Thioredoxin, here a bacterial one, sets a mixed chemical problem for a binder. The site combines aromatic and aliphatic surface, which avoids water, with loop backbone and charged groups that give up water readily only in exchange for another polar partner. A binder has to cover the one and satisfy the other with a single fold.

The target's sequence is: MSEEQMLILDDENFYNKTRSGLILVDFYADWCGPCKMLAPVLEAAAARLGSKATIAKLDIDASHKIAGSFQVTSVPTMILFKDGKEVNRLVGLRDEEAIVNFVLAAQ

The starting design, a minibinder of 76 residues, is: MSEVEKFLELARKIPGKIKEFEARAEKDGKGLVTLYISILYKDDDILTTALLRITVPEEEYKKIYERIREEVKKLQ

Folding the sequences together gives this model.
Amino acid sequence: MSEEQMLILDDENFYNKTRSGLILVDFYADWCGPCKMLAPVLEAAAARLGSKATIAKLDIDASHKIAGSFQVTSVPTMILFKDGKEVNRLVGLRDEEAIVNFVLAAQ
Amino acid sequence: MSEVEKFLELARKIPGKIKEFEARAEKDGKGLVTLYISILYKDDDILTTALLRITVPEEEYKKIYERIREEVKKLQ
Repeated sequence: MSEEQMLILDDENFYNKTRSGLILVDFYADWCGPCKMLAPVLEAAAARLGSKATIAKLDIDASHKIAGSFQVTSVPTMILFKDGKEVNRLVGLRDEEAIVNFVLAAQ
Repeated sequence: MSEVEKFLELARKIPGKIKEFEARAEKDGKGLVTLYISILYKDDDILTTALLRITVPEEEYKKIYERIREEVKKLQ
């Protein structure tokens, strides 16, 4: 069976998909080593968070407009949105516990 | 300020230790080159990559790359 699929964001769907709820967006690039190490951690964090929050991913090479709007120049950068508004961000590779706590602190 | 200058300003403020500098160029076959620059750094055990992606005329990309390499080398 396939593994849980994370929500994929781009320049076209970003605002529609982040408009409501608690959504953590992982800004990444395919050529970024720490980003690759973060991917399985985000899958585990998503499982723990369940319906409390959504974890999504955005490829900064494919979606320049949104990445530029949030001034993402270092990756991974995880930006937390609550009802469409950025409320906090984490820069750099983090473990599962740090990510879960970061998201739940913004409830 | 140019994208290169903004990136170098950011690089000079990188906390902790620069671990790797890597660069790659992609030619479009139409006289443009996209230059991909990455700086892997570690601060307080947190790994992060600072990135620059720019598209420049093919005749200029090597000079731009060499300038960036020299400036980052001073930070290592």

All structures and effects on binding described here are computed estimates, untested by experiment.

At the outset, the binder's third strand forms backbone hydrogen bonds from Leu47, Thr49 and Leu51 to the target's Leu93, Val75 and Thr73, respectively. Its second strand lays side chains against the target's Trp31 and Pro34, and its Arg53 reaches the target's Asp61 and His64. Each mutant is compared with the template, the best design up to that point, and every change is to the binder.

After Leu32 to Met, Tyr36 to Arg and Ser38 to Glu, the binder is predicted to bind more loosely. Tyr36 lies against the target's Trp31, whereas the arginine leaves that ring and only grazes Asp61. Glu38 touches Trp31 as the serine does, and position 32 has no lasting contact in either form. Losing aromatic packing without gaining a firm ion pair may be the cost.

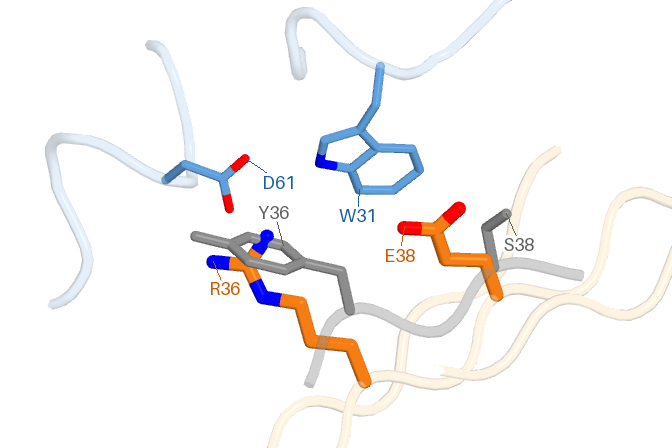
Tyr36 to Arg and Ser38 to Glu near the target's Trp31 and Asp61, with old side chains in gray, new ones in orange and target residues in blue. Here and below, any dashes link polar atoms that lie close in one sampled model; the text goes by what most predictions agree on, which may be fewer bonds.

Computationally, the binder carrying Leu10 to His and Thr49 to Tyr compares very unfavorably with the template. The histidine gives up the leucine's packing on the target's Thr73. Tyr49 keeps the backbone bond to Val75 and spreads over the target's Trp31, Cys32, Pro34 and Val75, but the binder's Leu40 loses Pro34. The large ring may be displacing its neighbors as it makes contacts of its own.

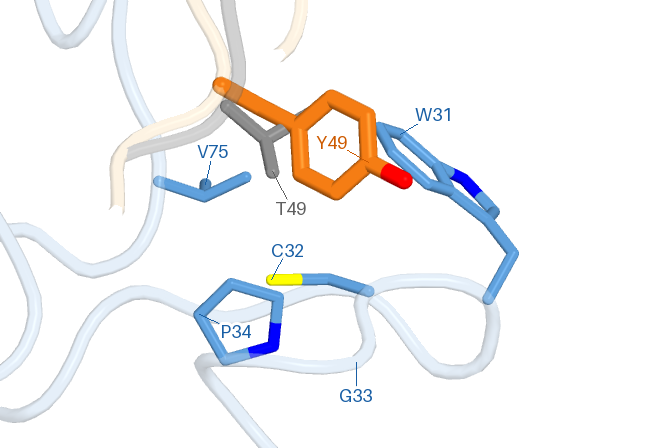
Thr49 to Tyr among the target's Trp31, Cys32, Gly33, Pro34 and Val75.

Under Leu40 to Val and Ile46 to Leu, the interface is predicted to become much weaker. In the template, Leu40 covers the target's Pro34 and Ile46 rests on Gly92 and Arg94; the mutant has no reliable placement on the target. Both changes preserve nonpolar character, which suggests that reach or branching matters at one or both positions.

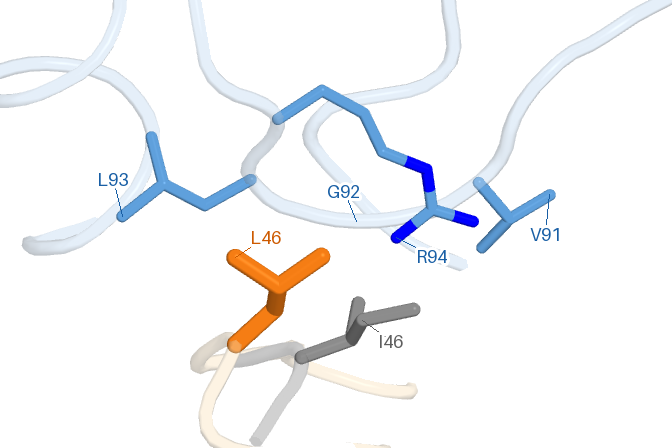
Ile46 to Leu beside the target's Val91, Gly92, Leu93 and Arg94.

With Leu10 to Phe, Leu47 to Met and Ala50 to Ser, computed binding comes out weaker than for the template. Met47 reproduces the leucine's packing on the target's Pro34 and Leu93, along with its backbone bond, and Ser50 stays at the margin. Phe10, however, loses the target's Thr73. That is the visible loss, apparently not offset by added packing from the binder's Thr49 and Leu51.

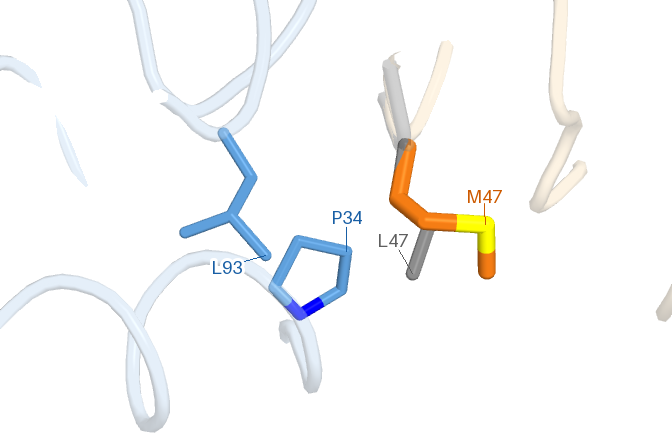
Leu47 to Met next to the target's Pro34 and Leu93.

After Ile37 to Lys, Tyr41 to Met and Leu51 to Ile, the binder is expected to bind far more loosely. No dependable complex emerges. Ile37 and Tyr41 only brush the target in the template, but Leu51 packs on its Trp31 and Val75. Moving the branch closer to the backbone may spoil that fit, or the other changes may unsettle the binder's own sheet.

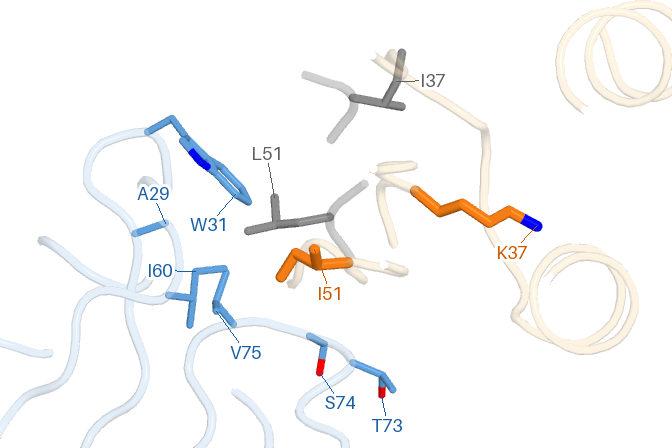
Leu51 to Ile and Ile37 to Lys near the target's Trp31, Ile60, Thr73 and Val75.

The binder carrying Ile37 to Phe, Ile46 to Ala and Leu52 to Ser fares much worse than the template in the calculations. Alanine still meets the target's Gly92 but falls short of Arg94. Ser52 loses the leucine's slight touch on the target's Trp31, and Phe37 remains peripheral. These losses look small for the outcome, so weaker support within the binder may contribute.

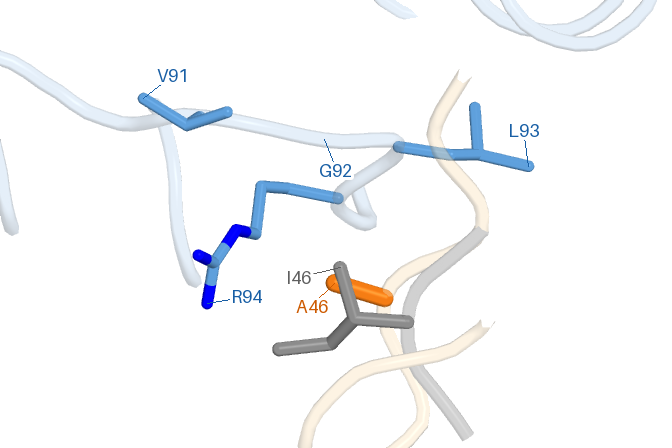
Ile46 to Ala beside the target's Val91, Gly92, Leu93 and Arg94.

Under Tyr36 to Trp and Arg53 to Ala, the modeled interface becomes far weaker. The mutant's position on the target is uncertain. Alanine can supply neither the arginine's salt bridge to the target's Asp61 nor its hydrogen bond to His64. Their removal is a plausible cause, though the bulkier ring at position 36 may also fit poorly against the target's Trp31.

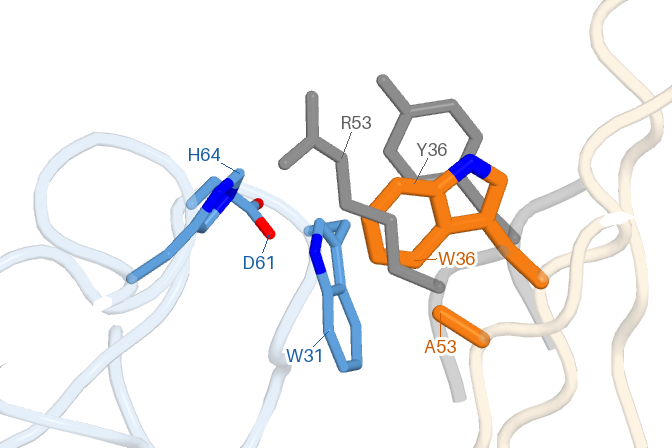
Tyr36 to Trp and Arg53 to Ala with the target's Trp31, Asp61 and His64.

With Ile37 to Val and Asp44 to Gly, predicted binding comes out weaker than for the template. Valine skims the target's Trp31 just as isoleucine does, and position 44, in a binder loop, makes no stable contact before or after. The contacts do not explain the result, although glycine may loosen the loop.

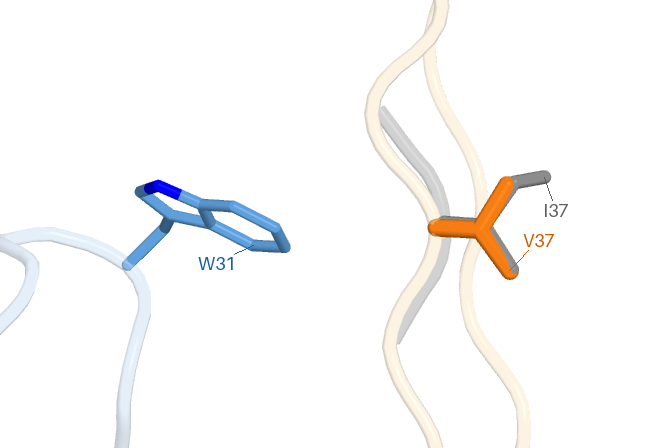
Ile37 to Val near the target's Trp31.

After Leu47 to Lys, Thr49 to Ser and Leu51 to Tyr, the binder is predicted to bind much less tightly. It settles into no trustworthy orientation. All three changes fall on residues that hydrogen-bond to the target's backbone. Lysine would bring a charge to the target's nonpolar Pro34 and Leu93, and tyrosine a broad ring to Trp31 and Val75; either could disturb the pairing.

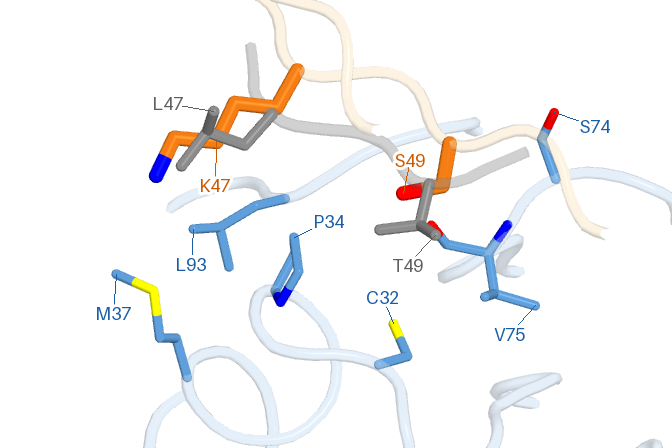
Leu47 to Lys and Thr49 to Ser, laid onto the template's pose, near the target's Pro34, Val75 and Leu93.

Computationally, the binder carrying Met1 to Pro, Tyr36 to Arg and Thr49 to Ser compares favorably with the template. This time Arg36 both packs on the target's Trp31 and forms a salt bridge with Asp61, as suits a long hydrocarbon stem with a charged tip. Ser49 keeps the backbone bond to the target's Val75, and Pro1 has no steady contact. Arg36 and Ser49 have each appeared in a poorer mutant, so the accompanying residues seem to matter. This mutant becomes the template.

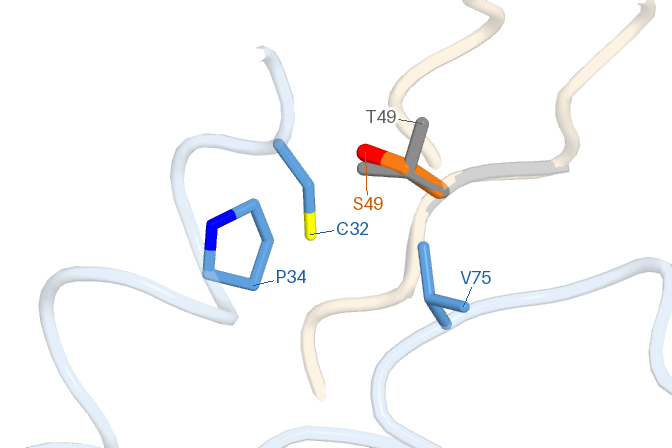
Thr49 to Ser beside the target's Cys32, Pro34 and Val75.

Under Ile14 to Lys and Ala50 to Leu, the interface is expected to become stronger. Lys14 comes just within reach of the target's Ser74, and Leu50, like the alanine, only skirts Thr73 and Ser74. The larger shifts lie elsewhere: the binder's Leu10 gains packing on Thr73 and its Thr48 on Val91, while Arg36 loses its salt bridge and Leu51 its backbone bond. The gain may come from a slight reseating of the binder. Both changes join the template.

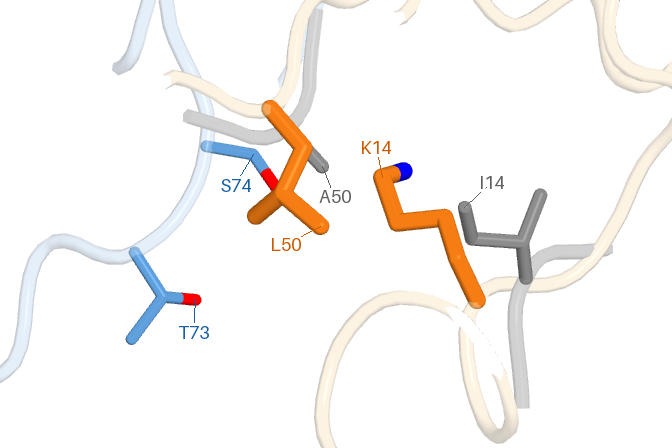
Ala50 to Leu and Ile14 to Lys near the target's Thr73 and Ser74.

With Leu47 to Asn, Ser49 to Ala and Leu51 to Phe, modeled binding comes out far weaker than for the template. Asn47 retains the backbone bond but no longer packs on the target's Pro34 and Leu93. Ala49 picks up the target's Trp31, and Phe51 extends to Ile60 and Val72 through Ser74, restoring the bond to Thr73. Meanwhile, the binder's Arg36 leaves Trp31 and its Ile46 leaves Gly92. Extra contact at one end of the strand apparently cannot repay losses at the other.

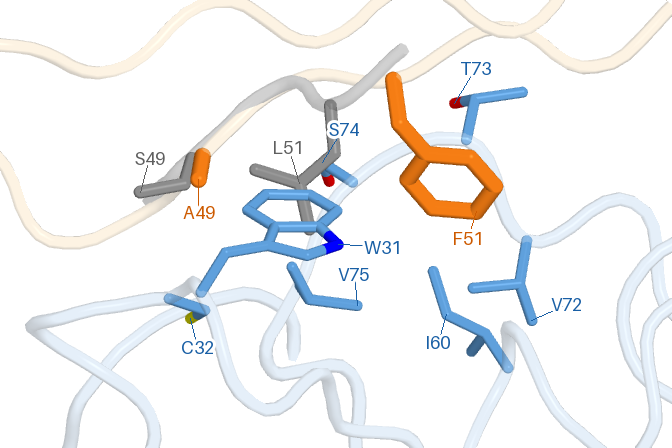
Leu51 to Phe and Ser49 to Ala among the target's Trp31, Ile60, Val72, Thr73 and Val75.

After Arg36 to Glu, Leu47 to Gln and Leu51 to Val, the binder is expected to bind far more loosely. No convincing arrangement is found for the pair. Glutamate would place a negative charge near the target's Asp61, glutamine a polar amide against Pro34 and Leu93, and valine a shorter side chain against Trp31 and Val75. Any of these could contribute.

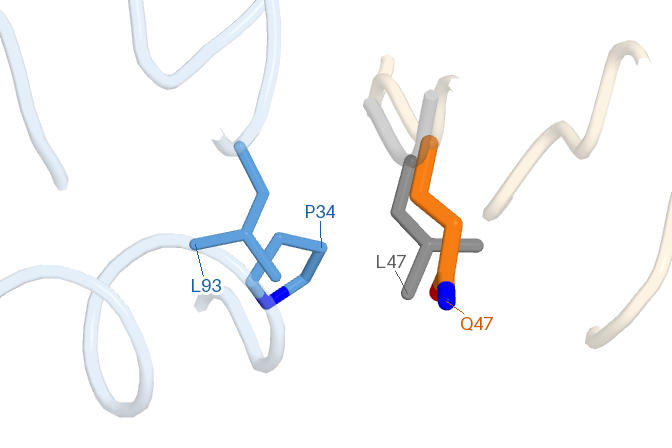
Leu47 to Gln, laid onto the template's pose, beside the target's Pro34 and Leu93.

In the calculations, the binder carrying Leu40 to Gln and Leu47 to Thr falls well behind the template. Both new residues still touch the target's Pro34, and Thr47 keeps its backbone bond to Leu93 but loses the packing there. Proline offers no hydrogen-bond donor, so polar groups pressed against its ring probably shed water with little in return.

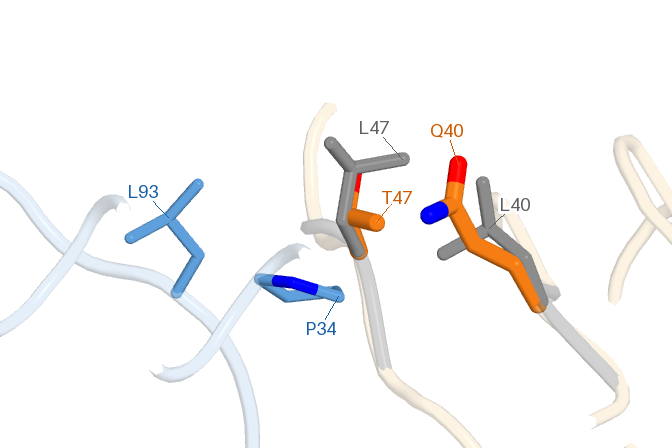
Leu47 to Thr and Leu40 to Gln around the target's Pro34 and Leu93.

Under Ile46 to Glu and Ser49 to Trp, the predicted interface becomes much weaker. The mutant cannot be placed with any assurance. Ser49 lies close enough to bond with the backbone of the target's Val75, probably leaving little room for an indole, which would agree with the tyrosine result. Glutamate also replaces nonpolar cover on the target's Gly92 with a charge.

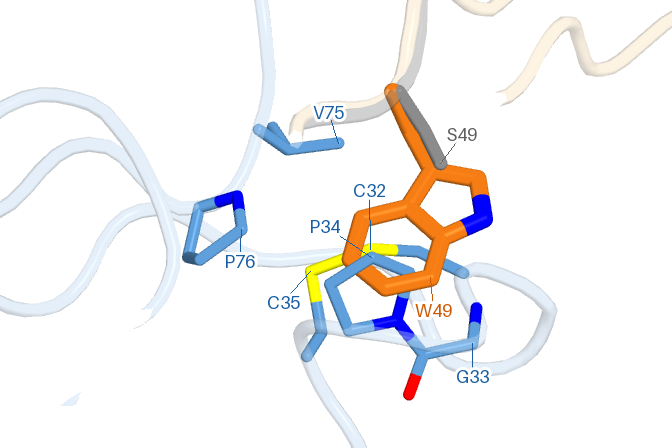
Ser49 to Trp, laid onto the template's pose, among the target's Cys32, Pro34, Cys35, Val75 and Pro76.

With Leu50 to Ser and Leu51 to Val, binding is computed to be far weaker than for the template. Val51 keeps the target's Trp31 but loses Val75, and Ser50 retains only a faint touch on Thr73. Leucine seems to have the length to span Trp31 and Val75, although the loss of bulk at position 50 may share responsibility.

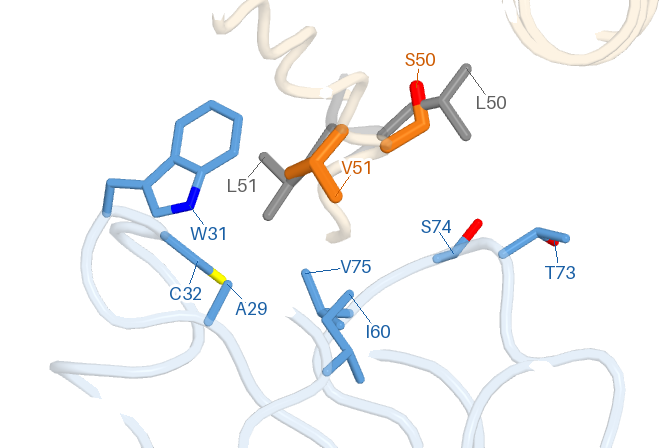
Leu51 to Val and Leu50 to Ser near the target's Trp31, Thr73, Ser74 and Val75.

After Glu22 to Lys, Ser38 to Glu and Leu40 to Ile, the binder is predicted to bind more tightly. Where Ser38 touches the target's Trp31, Glu38 packs on Cys32 and hydrogen-bonds to the backbone of Gly33. Exposed amides at the start of a helix suit a carboxylate, and this bond is absent from the earlier, poorer Glu38 mutant. Ile40 maintains cover on the target's Pro34, while Lys22 has no lasting contact. The binder's Leu51 and Arg53 also gain packing, on Cys32 and Asp61 respectively. All three changes are kept.

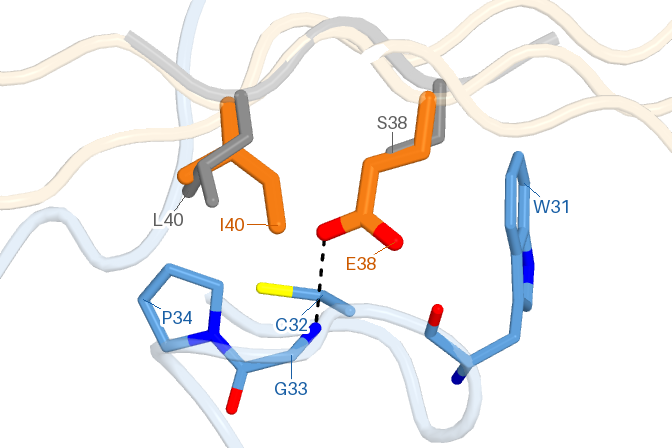
Ser38 to Glu and Leu40 to Ile beside the target's Trp31, Cys32, Gly33 and Pro34.

This mutant is the best design overall, with a confidently modeled interface and predicted binding far better than that of the starting design. It carries Pro1, Lys14, Lys22, Arg36, Glu38, Ile40, Ser49 and Leu50.

Its sequence is: PSEVEKFLELARKKPGKIKEFKARAEKDGKGLVTLRIEIIYKDDDILTSLLLRITVPEEEYKKIYERIREEVKKLQ

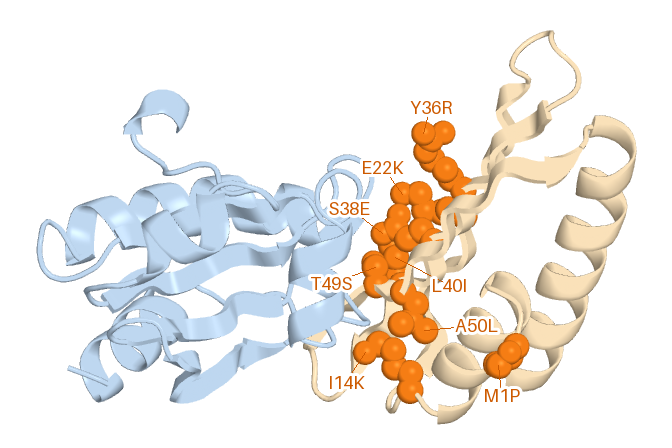
The final complex, with the target in pale blue, the binder in pale orange and side chains that differ from the start as orange spheres.

Because the changes come in groups, the preferences at individual positions are inferences. The predictions favor a binder strand that pairs, through positions 47 and 49, with the backbone of the target's Leu93 and Val75. Along that strand they favor isoleucine at 46 over the target's Gly92, leucine at 47 against Pro34 and Leu93, threonine at 48 against Val91 and Gly92, a small residue such as serine at 49, and leucine at 51 across Trp31, Cys32 and Val75.

Around this core, the predictions favor leucine at binder position 10 on the target's Thr73, isoleucine or leucine at 40 on Pro34, and arginine at 36 along Trp31. The favored polar anchors are Arg53, paired with the target's Asp61, and Glu38, provided it reaches the backbone of Gly33. What they suggest avoiding is a polar or charged side chain at 47, an aromatic ring at 49, a shorter, differently branched or aromatic replacement at 51, and the loss of Ile46 or Arg53.